The binder covers a mixed surface on HemS, a hemin transport protein from Burkholderiales. Helices near the two ends of the target sequence present acidic side chains among lysines and leucines, and neighbouring strands add more charged and greasy spots.

The target, possibly one domain of the protein: MQPLDKSCVLDLLKDAALEKVSIMAFVGNAGMIQIHSGPVHKIAVMGPWINILDARFNLHLREDHIASAWVVKKPTVDGLVTSVELFDAKGDTIVMFFGERKPGTHELCEWRNVVERVAREGELCAA

The starting antibody Fv: VH: EVQLQQSGGELAKPGASVKMSCKSSGYDFTLLEMHWAKQAAGAGLEWIGYIDPYDGAAAYNAAFKGKATLAADKSSSTAYMAAAALTSEDSAVYYCAREYRRYLDYWGQGTTLTVSS VL: DVLMTQAPLTLPVSLGDQASISCRSSQALNPDSPIAFLEWYLQKPGQSPALLIYKASNRYSGVPDRFSGSGSGTDFTLKISRVEAEDLGVYYCFQSGYLPKTFGGGTKLEIK

All structures and effects on binding here come from modelling, and none has been tested experimentally. Numbering runs sequentially along each chain. Binder residues carry VH or VL, and bare residue names belong to the target.

The first trial is VH D55→I / VL P34→R / VL N58→A. VH D55, in CDR-H2, has no lasting contact, while VL P34 grazes D5 and VL N58 grazes E121. Do these edits undermine what the starting design does well? No, they are predicted to build on it by a wide margin, and all three go into the running best. VH I55 lies against A44 and M46, the backbone of VL R34 hydrogen-bonds to D5, and VL A58 makes no contact. Covering the nonpolar strand residues and replacing a rigid proline may both help.

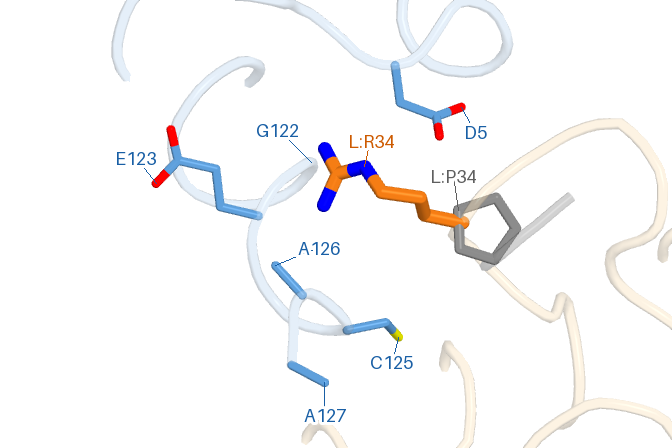
VL P34→R near D5 and A126, with the old side chain gray, the new one orange and target residues blue. The close-ups each come from a single predicted structure, whose polar contacts are dashed; the text follows the consensus of the predictions, so the two can differ.

How does VH L31→R / VH Y54→K / VL S57→D change affinity? VH L31 rests on L18 and K42, VH Y54 lies across H41, K42 and L53, and VL S57 skims L124 and C125. Predicted affinity falls sharply, and the complex cannot be modelled with confidence. Putting positive charges in place of hydrophobic contacts beside K42 is a plausible cause.

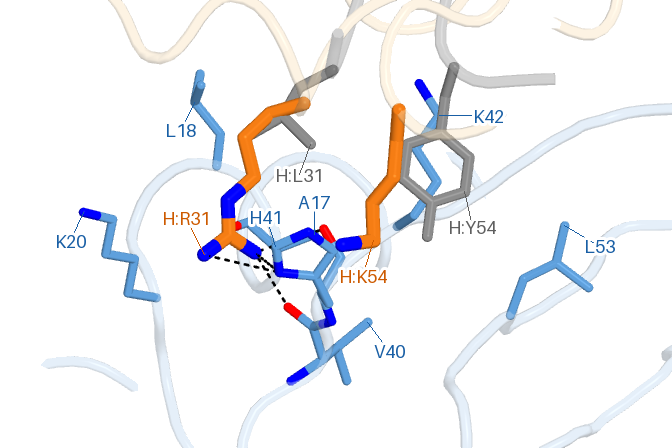
VH L31→R / VH Y54→K beside L18, H41, K42 and L53.

Is VH T30→V / VH L31→F / VL I35→L favourable for binding? In CDR-H1, VH T30 makes a backbone hydrogen bond to K42 and VH L31 meets L18 and K42. VL I35 touches D5 and G122. The prediction is strongly unfavourable. VH F31 reaches L18 and H41, and VL L35 adds C125, but the K42 hydrogen bond goes, as does VH I55's contact with M46. The reshaped loop may unsettle its neighbours.

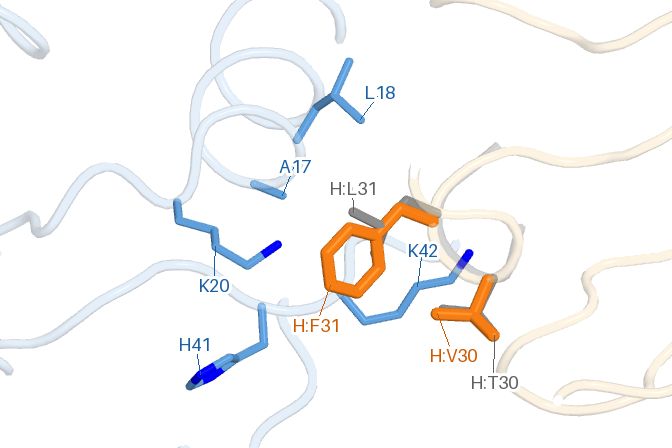
VH T30→V / VH L31→F near L18, H41 and K42.

Next comes VH L31→N / VL R34→G / VL F37→Y, at residues that contact L18 and K42, D5, and S7 respectively. Does this undermine the running best? Yes, the model says it does. VH N31 hydrogen-bonds to the backbone of A17 and VL Y37 to S7, while VL G34 only brushes D5. The new bonds apparently fail to make up for the lost D5 bond and a more polar partner for L18.

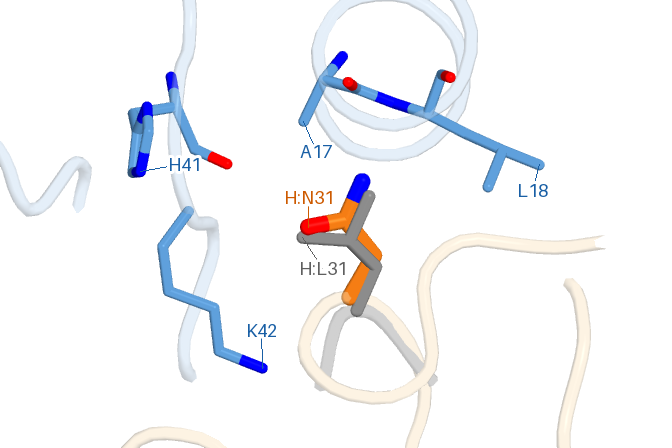
VH L31→N beside A17, L18 and K42.

What does VH L31→M / VH Y100→N / VH R101→V do to affinity? VH L31 still sits on L18 and K42. In CDR-H3, VH Y100 covers L18 and hydrogen-bonds to D15, and VH R101 lies along D11 and forms salt bridges with D15 and E121, despite nearby R117. Affinity probably drops in the model. VH M31 spreads over A17, L18 and H41, but VH N100 hardly reaches L18, and VH V101 meets D11 and K14 with no charge to offer. Losing the bonds to the acidic patch is the likeliest cost.

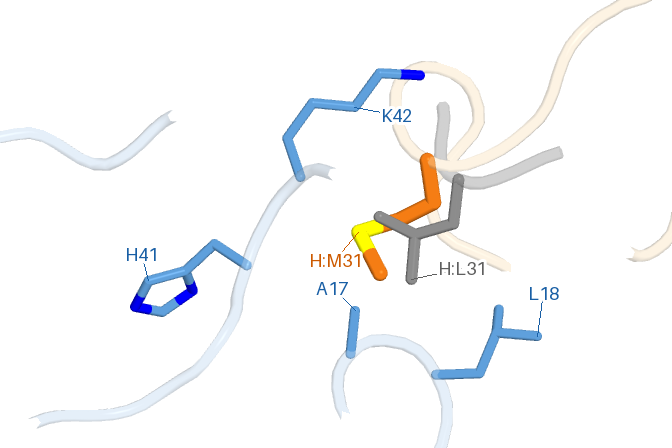
VH L31→M among A17, L18, H41 and K42.

Consider VH Y100→H / VL Y54→F / VL A58→L. VH Y100 engages D15 and L18, while neither VL residue has a stable contact in the running best. Favourable or unfavourable? Favourable, by prediction, so all three are carried forward. VH H100 keeps the D15 bond and lies against K14 and L18. VL F54, a framework residue, meets E121, and VL L58 reaches from CDR-L2 to E121, L124 and C125. The leucine's new hydrophobic contact is an appealing explanation, though it is not tested alone.

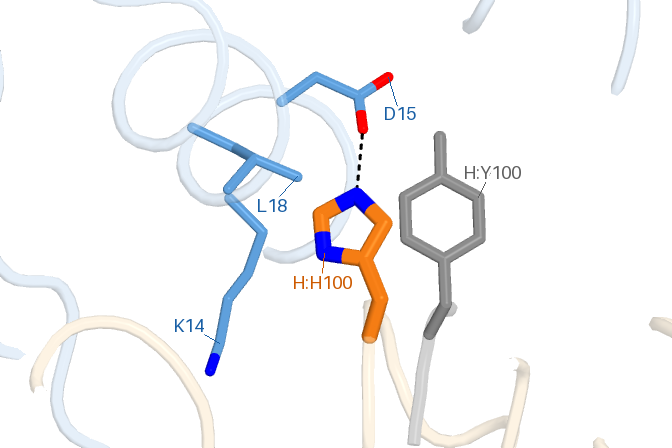
VH Y100→H next to K14, D15 and L18.

Does VH Y103→A / VL L58→A / VL G97→K undercut the running best? Of these residues, only VL L58 touches the target, at E121, L124 and C125. Yes, modelled binding weakens. None of the replacements makes a lasting contact, and CDR-H1 loses its backbone bonds to K42. Uncovering the C-terminal helix probably matters, although the other edits could act indirectly.

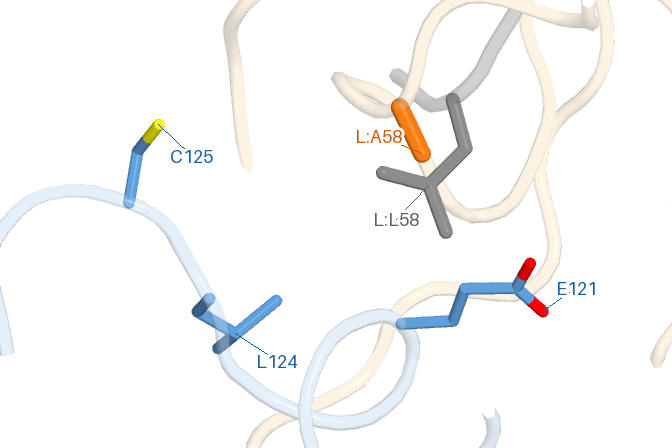
VL L58→A facing E121, L124 and C125.

How does affinity respond to VH T30→W / VH I55→M / VH R101→L? The outgoing residues supply a backbone bond to K42, contact with M46, and salt bridges to D15 and E121, respectively. It is expected to fall a long way. VH M55 covers A44 and M46, but VH W30 only skims H41 and K42. VH L101 lies against D11, D15 and R117 without pairing any charge. As with valine, a greasy side chain seems a poor match for this acidic site.

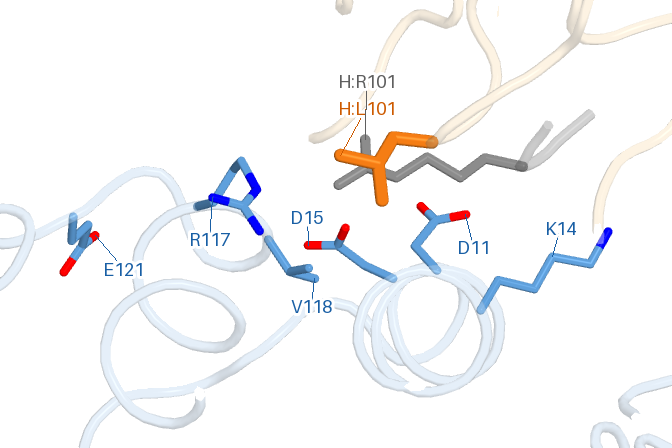
VH R101→L among D11, D15, R117 and E121.

Would VH L31→Y / VH E33→W / VH I55→W favour binding? VH L31 now touches L18 and H41 and bonds to K42 through its backbone, VH E33 pairs with K14, and VH I55 rests on M46. No, the prediction is much worse, and the model finds no reliable placement. The bulky rings may crowd the interface, and tryptophan cannot replace the salt bridge.

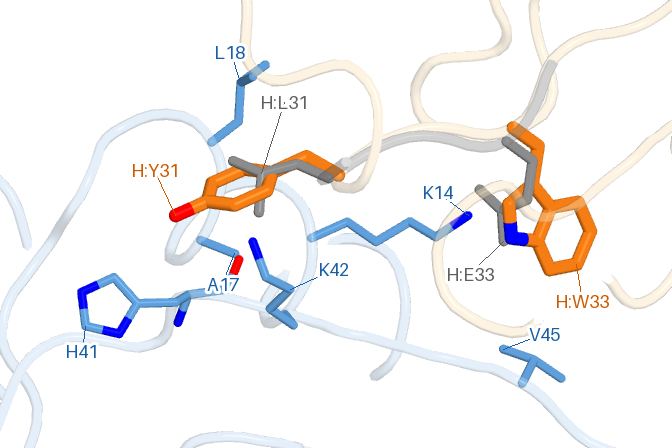
VH L31→Y / VH E33→W near K14, L18 and K42.

The next trial is VH L31→V / VH R102→Q / VL K55→R. VH L31 holds L18, H41 and K42. VH R102 pairs with D11 and E63 and bonds to the backbone of S7, while VL K55 pairs with D11 and E121 and touches C125. Does this undermine the running best? Yes, severely in the model. VH V31 retains L18 and the K42 bond, but VH Q102 loses hold of the target, and VL R55 keeps D11 and C125 while releasing E121. The thinner network of salt bridges is probably the main problem.

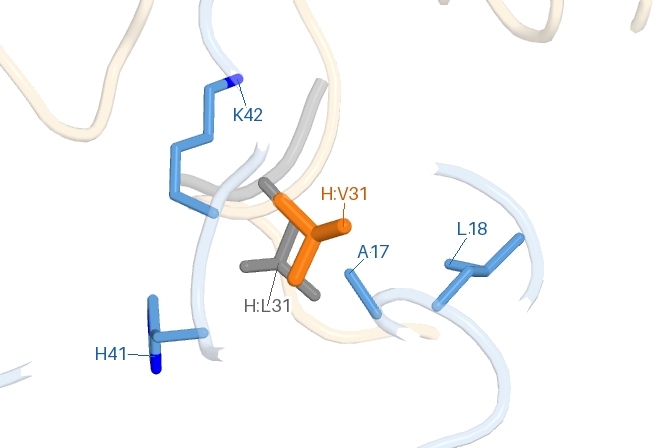
VH L31→V beside A17, L18 and K42.

Which way does VH Y54→D / VH I55→A / VL I35→V move affinity? VH Y54 spans H41, K42 and L53, VH I55 covers M46, and VL I35 touches D5 and C125. Down, according to the prediction. VH D54 merely grazes K42 despite its opposite charge, VH A55 contacts nothing, and VL V35 keeps only D5. Each side chain is smaller, so lost coverage would explain the result.

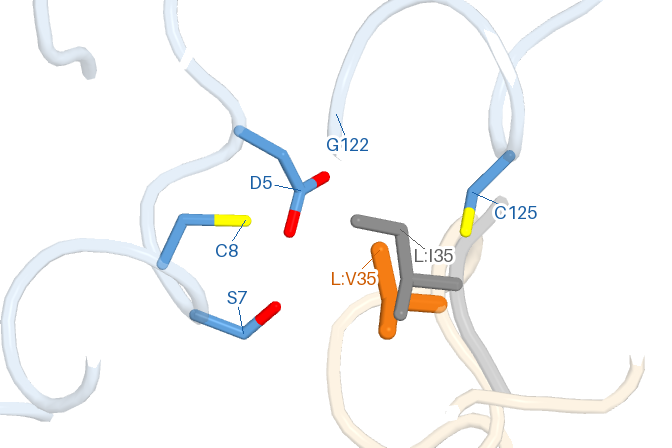
VL I35→V near D5 and C125.

Is VH I55→D / VL R34→I / VL F54→Y good or bad for binding? VH I55 meets M46, VL R34 leans on A126 and bonds to its backbone, and VL F54 touches E121. Neither, as the predicted effect looks neutral, and the running best stays. VH D55 nearly loses M46, but VL I34 touches A126 and makes a backbone bond to D5, and VL Y54 hydrogen-bonds to E121. Gains may offset losses, or these positions may simply be tolerant.

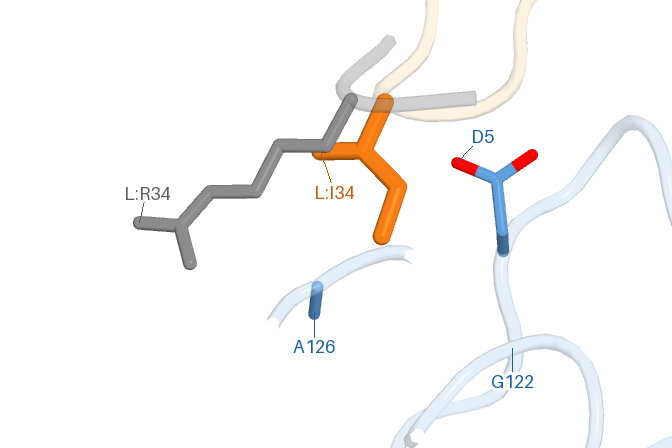
VL R34→I near D5 and A126.

Does VH Y54→Q / VH H100→W / VL I35→S erode what works? VH Y54 covers H41, K42 and L53, VH H100 engages K14, D15 and L18, and VL I35 meets D5 and C125. Yes, binding is predicted to suffer. VH Q54 retains only K42, and VH W100 makes just glancing contact with D15 and L18. VL S35 hydrogen-bonds to D5 and S7 but gives up C125. Again, new polar bonds seem not to repay the lost close fit.

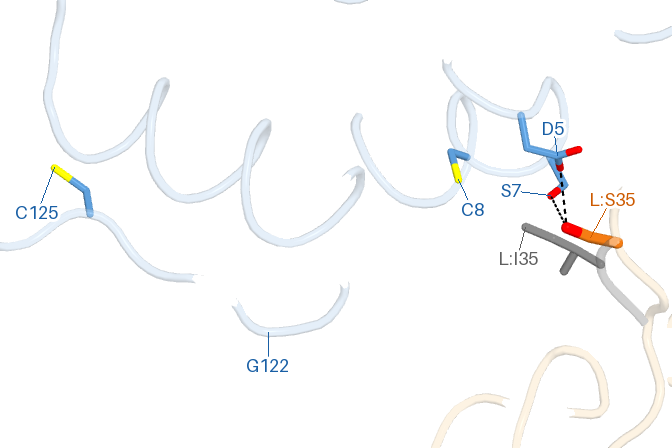
VL I35→S beside D5, S7 and C125.

How does VH H100→Y / VH Y103→A / VL F54→Y affect affinity? VH H100 bonds to D15 and touches K14 and L18, VH Y103 has no stable contact, and VL F54 meets E121. It probably raises modelled affinity, and these edits are kept. VH Y100 again bonds to D15 and covers L18, VL Y54 brushes E121, and VH A103 stays clear of the target. The contacts do not explain the gain. VH Y103→A also appeared in a losing trial, so its own effect is uncertain.

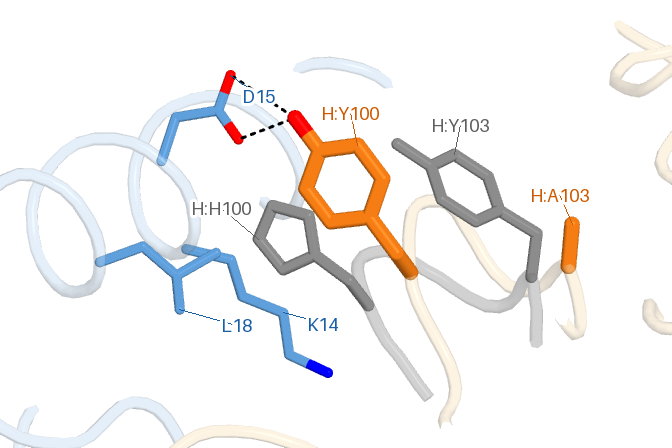
VH H100→Y / VH Y103→A with K14, D15 and L18.

That design is the overall best, with a confidently modelled interface and far stronger predicted binding than the start. Its net edits are VH D55→I / VH Y103→A / VL P34→R / VL N58→L.

The final sequence: VH: EVQLQQSGGELAKPGASVKMSCKSSGYDFTLLEMHWAKQAAGAGLEWIGYIDPYIGAAAYNAAFKGKATLAADKSSSTAYMAAAALTSEDSAVYYCAREYRRALDYWGQGTTLTVSS VL: DVLMTQAPLTLPVSLGDQASISCRSSQALNPDSRIAFLEWYLQKPGQSPALLIYKASLRYSGVPDRFSGSGSGTDFTLKISRVEAEDLGVYYCFQSGYLPKTFGGGTKLEIK

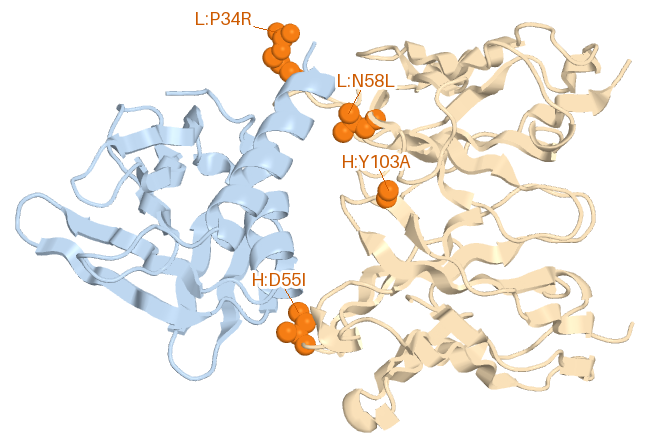
The final complex, with the target pale blue, the binder pale orange and side chains that differ from the start as orange spheres.

What does this target want? Every trial combines edits, so the lessons for single positions are inferences. The predictions favour positive side chains at VH R101, VH R102 and VL K55, facing the acidic D11, D15, E63 and E121, and negative ones at VH E33 and VH D52, facing K14 and K42. They favour leucine at VH 31 over L18, threonine beside it at VH 30, an aromatic ring at VH 54 across H41, K42 and L53, and tyrosine or histidine at VH 100 to bond with D15.

At the edges, they favour VL I35 and VL L58 against the C-terminal helix. Isoleucine suits VH 55 over M46, though it appears dispensable, and VL 34 can accommodate arginine or isoleucine. They disfavour neutralising the CDR-H3 arginines, adding positive charge near K42, crowding CDR-H1 with large rings, and trading snug hydrophobic contacts for small polar side chains.